# Fitting a nanobody to toxin RelE1

The site considered here on toxin RelE1 from Devosia poses a problem of mixed chemistry. Its helices and strands display leucines and a tyrosine among acidic and basic side chains, so a binder must cover nonpolar surface while accommodating charges of both signs. All structures and binding effects below are computed, not measured at the bench.

Target sequence: MPHLAYTDQALRDLQRLRAFLLVKNLRAAARAGETILSYLDALETAPEIGRPLDAKRRELVIPFSNGGYVALYEYLPLENLIVVQSIRHQNEISGG

Starting nanobody: EVQLVESGGGLVQAGGSLRLSCVASGITISGRTLAWYRQPPGNERDWVATIRPTSTHYADSVKGRFTVSRDNAKNTLYLQMNSLEPEDTATYYCWDFNEQIWGQGTLVTVSS

Structure prediction before any mutation:
């Protein structure tokens, strides 16, 4: 099975998304983080479940509460690797 | 207060070995996913290794030379670094995926 790795940007995105929710509710911030990580961990068993965005990248929709998140990732089968590139709330403009 | 504190960095000659420690407080590391990252001078942080409850994973550049482990009794994550090369020079950070925090980092300098 491929293993999951996060870029520095993806980790910064996790911190930003947590910080946004911490203003309102510590438990919601914790639950959102757990949900995001749980959905991304599933990529190790189903690396192609995200919808194709372009030739190399895929998007995984992560439902949460009355909204959700979108993770941008790349599956590299020759390297046995999944690289999470970025994560955003679905109302945010995709980072490029 | 949740904290991660890295230590064990220093100056070492190429081919040498070093063991880094990441001591956690305010959380229990047992059963958690944690990672080591490194930031070479003037560069972004690069992934080094991940430890999950049942598995470990390594970047290709460190496979066979580095080993990540944990000691639940001491609440400490370790990175054993062998056969060090100058390109391993970096500030090394530990990361906890659950709390989404870094430590302060520990500098490793590998001289030829």
């Amino acid at each position: 099975m491929p293993h999951l790795a996060y870029t520095d940007q993806a980790l910064r995105d996790l911190q930003r998304l947590r910080a946004f929710l911490l203003v309102k509710n510590l438990r919601a911030a914790a639950r959102a983080g757990e949900t995001i990580l749980s959905y991304l961990d599933a990529l190790e068993t189903a690396p192609e479940i995200g919808r194709p965005l372009d030739a190399k990248r895929r998007e995984l929709v992560i439902p949460f509460s009355n909204g959700g998140y979108v993770a941008l990732y790349e599956y590299l089968p020759l390297e046995n690797l999944i690289v999470v590139q970025s994560i955003r709330h679905q109302n945010e403009i995709s980072g490029g | 207060e949740v904290q991660l504190v890295e230590s064990g960095g220093g100056l070492v000659q190429a081919g040498g070995s070093l063991r880094l420690s990441c001591v956690a407080s305010g959380i229990t590391i047992s059963g958690r996913t944690l990672a080591w990252y490194r930031q070479p001078p003037g560069n972004e942080r690069d992934w080094v290794a991940t430890i999950r409850p049942t598995s470990t994973h390594y970047a290709d550049s460190v496979k066979g030379r580095f080993t990540v482990s944990r000691d639940n009794a001491k609440n400490t994550l370790y990175l054993q670094m062998n056969s060090l090369e100058p390109e391993d020079t970096a500030t090394y950070y530990c990361w906890d995926f659950n709390e989404q925090i870094w430590g302060q980092g520990t500098l490793v300098t590998v001289s030829s």

Numbering runs sequentially along each chain, without an antibody scheme. Every edit is to the nanobody, and each variant is built from and compared with the best design so far, called the template.

## 1. W95H

W95H is predicted to reduce binding sharply. W95, in the binder's CDR3 loop, rests against target L11 and Q15. Histidine is smaller and more polar and probably covers the leucine poorly, although the variant gives no reliable pose to inspect.

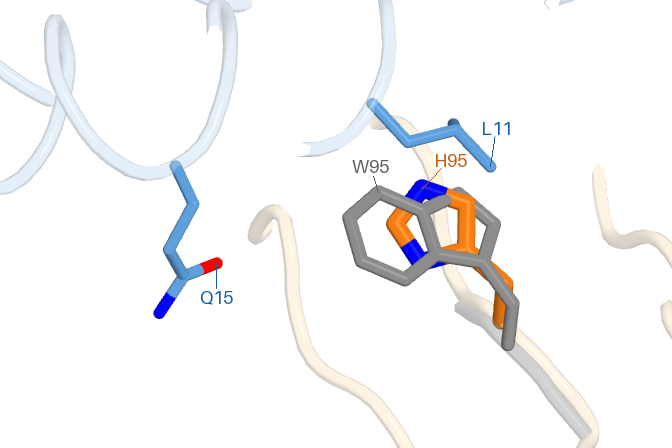
W95H beside target L11 and Q15, with the old side chain gray, the new one orange and target residues blue. Dashes in these pictures mark polar contacts in a single prediction; the description keeps to bonds found in a majority of the models.

## 2. R52S/H57D/F97Y/Q100F

R52S/H57D/F97Y/Q100F shows a large loss in computed affinity. In the template, binder R52 forms salt bridges with target D41 and E44, which serine cannot replace. The other edits also alter contact residues, and without a dependable structure the loss cannot be apportioned.

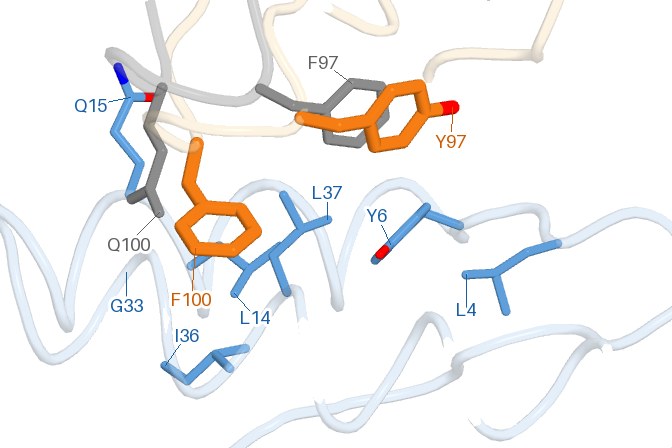
Q100F and F97Y near target Y6, L14, Q15 and L37.

## 3. R52E/Y58E/F97G/I101F

The set R52E/Y58E/F97G/I101F greatly underperforms the template in the prediction, and its placement is uncertain. Plausibly, glutamate at binder position 52 repels target D41 and E44, while glycine at 97 uncovers target Y6 and L37. Neither effect is isolated.

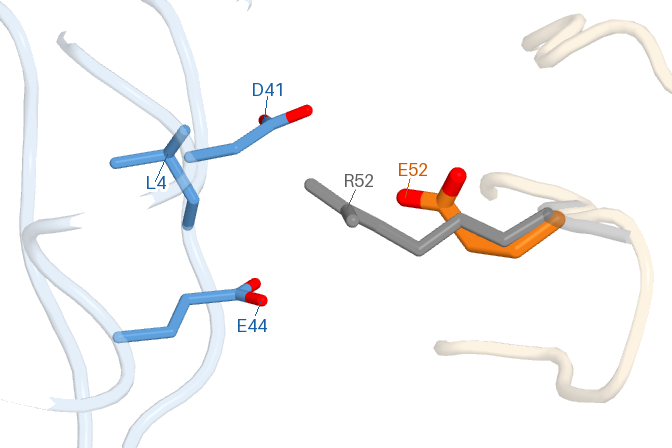
R52E, overlaid on the template's pose, near target L4, D41 and E44.

## 4. H57D

If H57D alone is introduced, the target is expected to find the binder a far looser partner. H57, in CDR2, lies against target H3. A short, charged aspartate may be a poor neighbor for that ring, but no trustworthy pose confirms this.

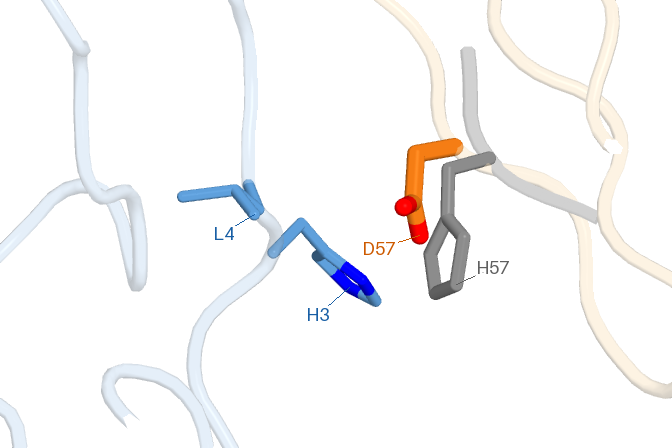
H57D beside target H3 and L4.

## 5. F97K

Following F97K, the nanobody is predicted to bind more tightly. The phenylalanine touches target Y6 and L37. Lysine keeps the L37 contact and adds a salt bridge to target D41, suggesting that a hydrocarbon stem with a positive tip suits this boundary between nonpolar and acidic surface.

The pose also shifts. Binder R45 now meets target D8 and L11, and binder W47 reaches target L81. Binder R52, W95 and E99 lose their contacts with target D41, Q15 and R18, respectively. This variant becomes the template.

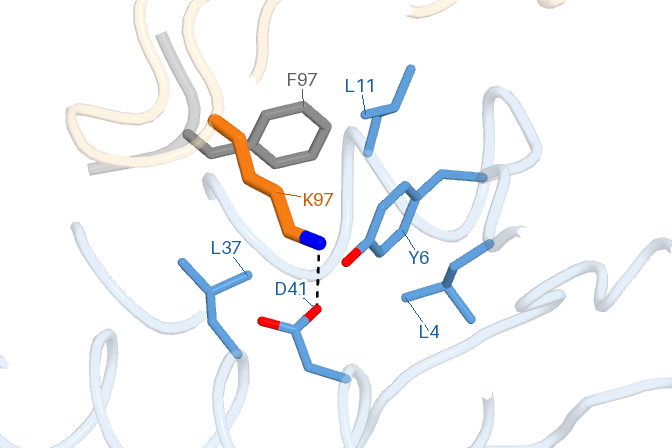
F97K among target Y6, L37 and D41.

## 6. P53D/K97F/N98D/Q100K

The modelled effect of P53D/K97F/N98D/Q100K is much weaker binding, with no clear pose. Restoring phenylalanine removes the charge paired with target D41, and Q100K puts a charge where glutamine touches target L14 and L37. Either could contribute; binder P53 and N98 have no steady contacts to lose.

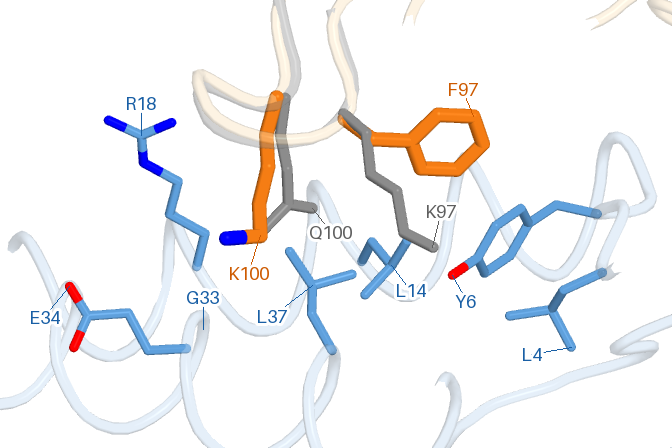
Q100K and K97F, overlaid on the template's pose, near target Y6, L14, R18 and L37.

## 7. H57S

Against this target, H57S gives a loss in predicted affinity. Serine still touches target H3, but binder W47 no longer does. The smaller side chain may leave that histidine less well enclosed.

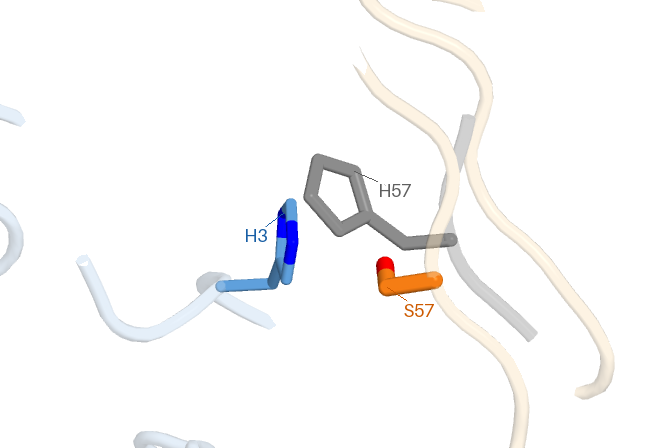
H57S beside target H3.

## 8. Q100I

Q100I outperforms the template in computed binding. This CDR3 glutamine contacts target L14 and L37, whereas isoleucine contacts target L14 and R18. A nonpolar side chain probably suits both the leucine and the arginine's hydrocarbon stem.

Binder E99 regains its salt bridge with target R18, and binder Y37 and W102 gain packing against target Y6 and Q15, respectively, while binder R45 leaves target L11. Q100I is carried forward with F97K.

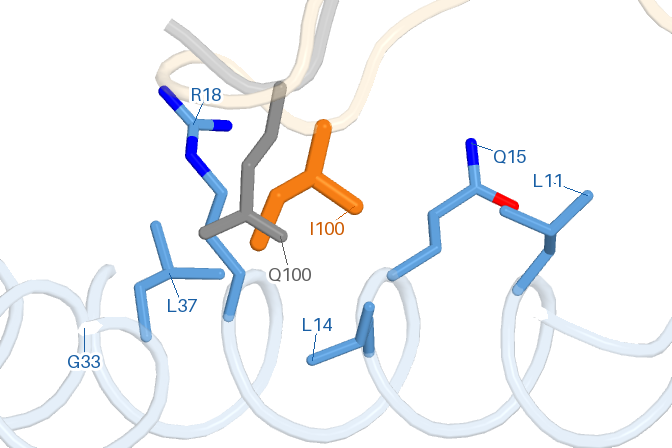
Q100I among target L14, Q15, R18 and L37.

## 9. R52K/H57S/K97R/N98D

With R52K/H57S/K97R/N98D engineered in, the binder is modelled as a tighter partner. Binder positions 52 and 97 keep their salt bridges to target E44 and D41, respectively. Position 57 still meets target H3, and 98 still grazes target L37. Binder W47 again loses target H3.

These contacts do not explain the gain. All four edits enter the template, including H57S, which was unfavorable alone.

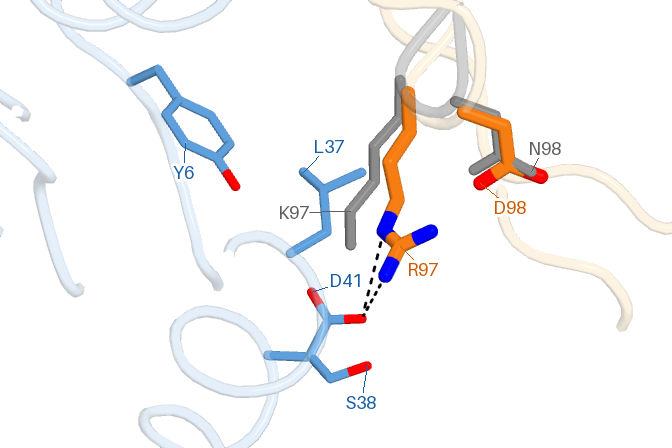
K97R and N98D near target Y6, L37, S38 and D41.

## 10. W95M

After W95M, the nanobody is expected to bind far less tightly. In this template the tryptophan covers target Y6 and L11, while methionine only brushes L11. Binder I100 also loses target Q15 and R18. A flexible chain apparently cannot substitute for the broad ring.

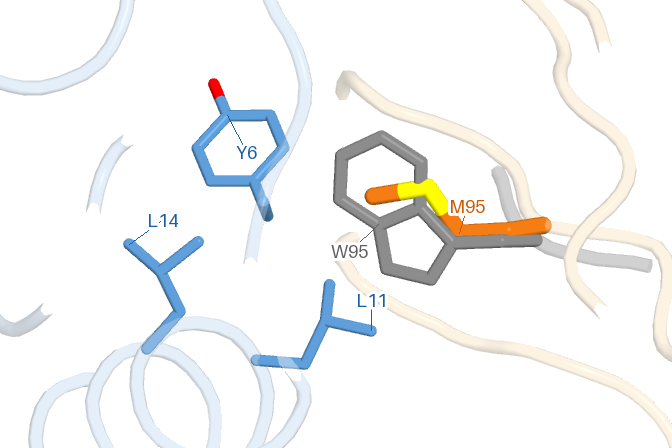
W95M beside target Y6, L11 and L14.

## 11. K52R/S57L/R97T/I100V

K52R/S57L/R97T/I100V greatly reduces predicted binding. Binder positions 52, 57 and 100 retain their partners. Threonine at 97 touches target Y6 and L37 but cannot form the salt bridge to D41, and binder W95 loses target Y6. The missing charge is a likely contributor, though not an isolated one.

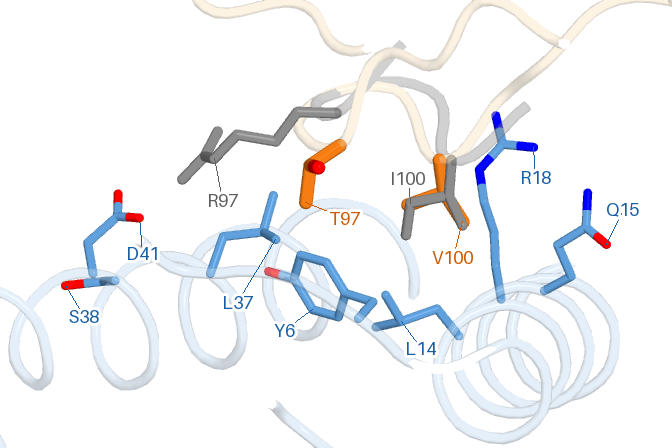
I100V and R97T near target L14, R18, L37 and D41.

## 12. T50I/R97K/D98G/I100V

For T50I/R97K/D98G/I100V, the computed result is a large loss in affinity. Lysine preserves the bridge to target D41, and binder I50 gains target A5. However, the shorter valine keeps target L14 while losing Q15 and R18, and binder Y37 stops packing against target Y6. Thinner packing or a more flexible, glycine-containing loop could be responsible.

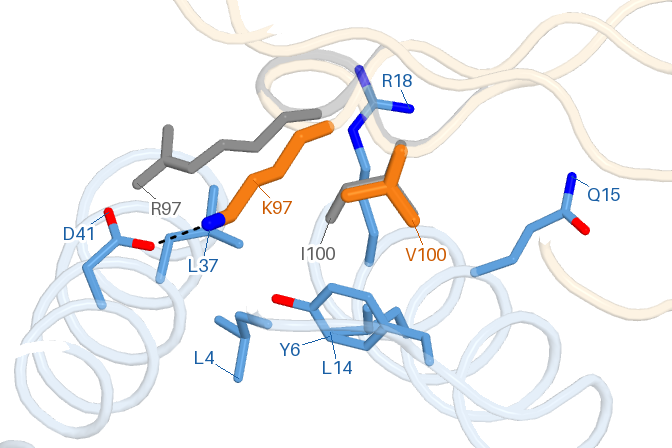
I100V and R97K near target L14, Q15, R18 and D41.

## 13. I100L

I100L is predicted to underperform the template. Leucine retains target L14 and R18 but exchanges packing against target Q15 for a backbone hydrogen bond, and binder W102 loses Q15. Because the two side chains are isomers, the position of the branch seems to matter.

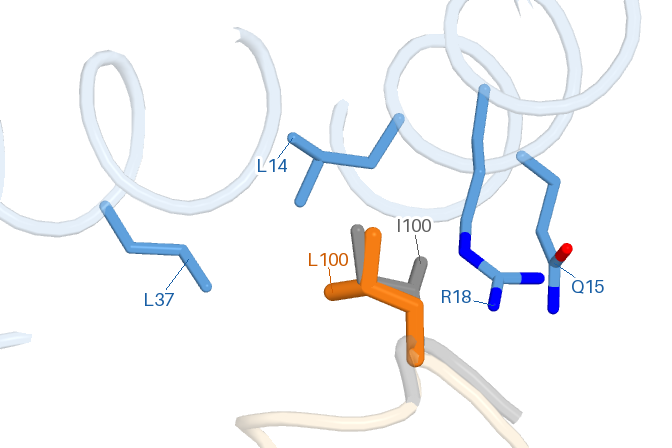
I100L beside target L14, Q15 and R18.

## 14. R97Y

Given R97Y, the target is expected to find a much looser partner. Tyrosine lies against target Y6 and L37 but forfeits the bridge to D41, and binder W95 trades target Y6 for Q15. Binder K52 picks up target D41 without rescuing the design, which suggests that the positive side chain is useful specifically at 97.

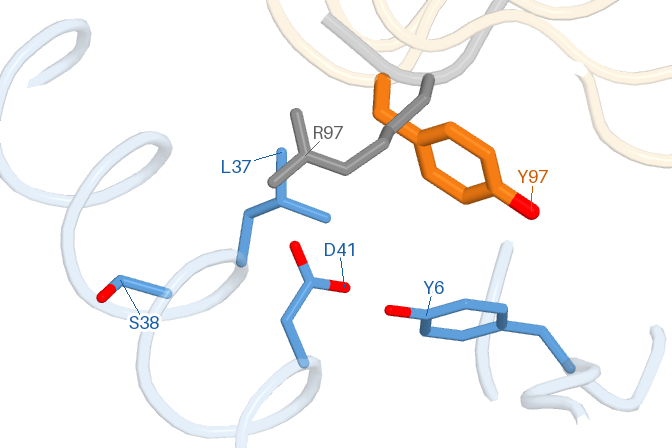
R97Y among target Y6, L37, S38 and D41.

## 15. T50W/S57L/E99W/I100L

Following T50W/S57L/E99W/I100L, modelled binding is far weaker. Binder W50 gains a hydrogen bond to the backbone of target L4 and touches target Y6. Meanwhile, binder position 99 loses its salt bridge to target R18, position 100 loses target Q15, and W47 loses target L81. The added contacts apparently do not offset the disruption.

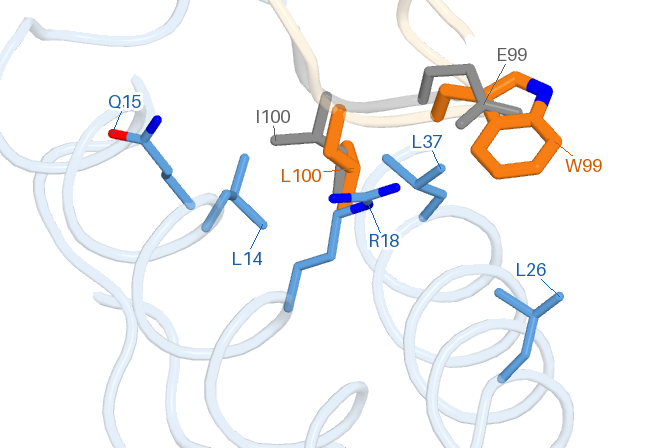
I100L and E99W near target L14, Q15 and R18.

## 16. W95E

W95E cuts predicted binding severely and leaves no credible pose. Placing a carboxylate where the ring covers target Y6 and L11 would sacrifice packing and probably strip water from an unpaired charge.

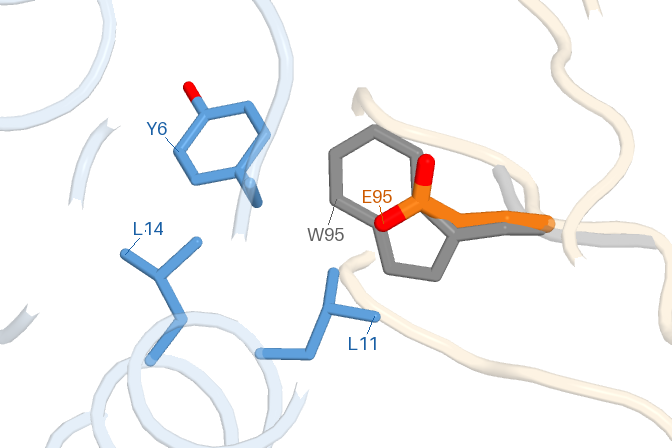
W95E, overlaid on the template's pose, beside target Y6, L11 and L14.

## 17. E99Q

E99Q shows essentially no change in computed affinity. The glutamate makes a salt bridge and a backbone hydrogen bond with target R18, which glutamine hardly reaches. This pairing may gain little over interaction with water. The template keeps E99.

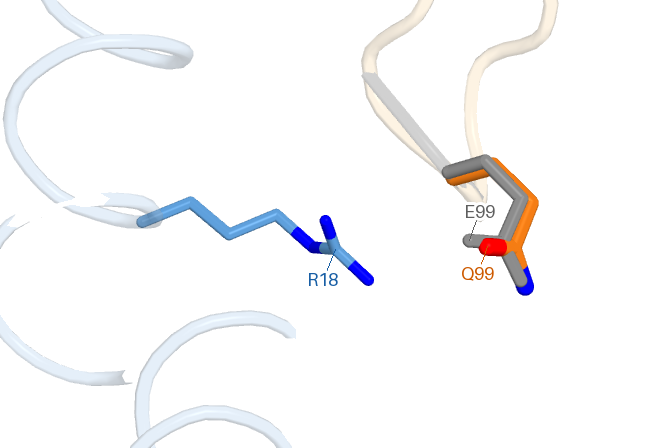
E99Q beside target R18.

## 18. K52R/S57M/W95F/R97K

The set K52R/S57M/W95F/R97K falls far short of the template in predicted binding. The bridges to target E44 and D41 survive, and binder R52 adds a hydrogen bond to target H3. Phenylalanine at 95 covers target L11 but misses Y6. That fits the other losses at position 95, although the accompanying edits may contribute.

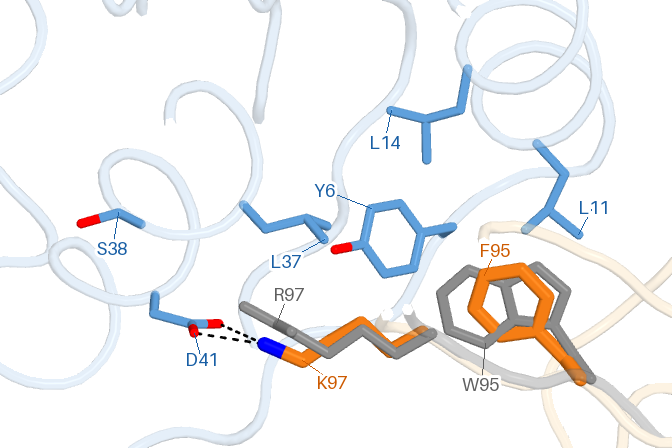
R97K and W95F near target Y6, L11, L37 and D41.

## 19. K52Y

With K52Y in place, the binder is expected to be a looser partner. The lysine pairs with target E44, whereas tyrosine only skims target H3, L4 and E44. Binder I100 also loses target Q15. The lost charge pair is a plausible cause.

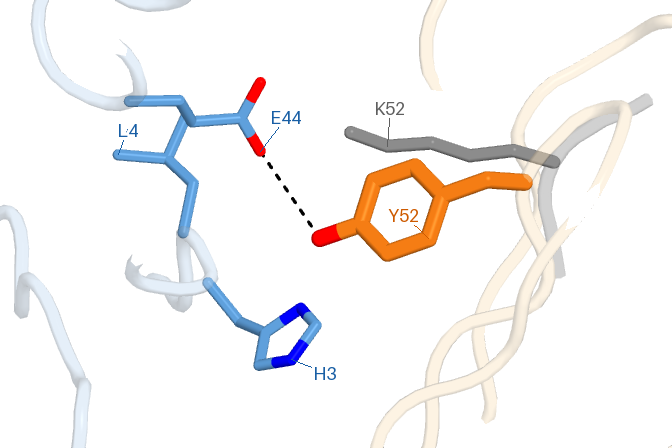
K52Y beside target H3, L4 and E44.

## What this target asks of a binder

The best design is variant 9, predicted to bind far better than the starting nanobody, from which it differs by R52K/H57S/F97R/N98D/Q100I.

Final sequence: EVQLVESGGGLVQAGGSLRLSCVASGITISGRTLAWYRQPPGNERDWVATIKPTSTSYADSVKGRFTVSRDNAKNTLYLQMNSLEPEDTATYYCWDRDEIIWGQGTLVTVSS

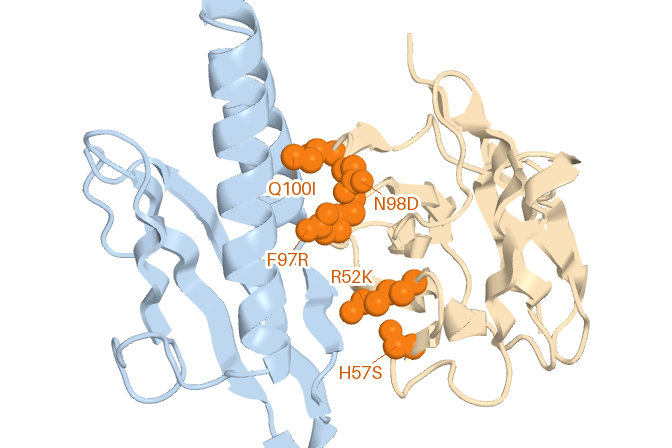
The final complex, with the target pale blue, the binder pale orange and side chains that differ from the start as orange spheres.

The predictions favor a nonpolar center, with binder W95 over target Y6 and L11, and binder I100 against target L14, Q15 and R18. Framework residues Y37, R45, W47 and W102 extend the binder's interface, though none is tested by an edit. Beside this center, positive side chains are favored: arginine or lysine at binder position 97 for target L37 and D41, and at 52 for target E44. The charge at binder position 99 appears dispensable.

The predictions disfavor replacing W95, even with another nonpolar residue, and prefer isoleucine to leucine at 100. They also argue against aspartate at 57 and against exchanging the positive charge at 52 or 97 for an aromatic ring.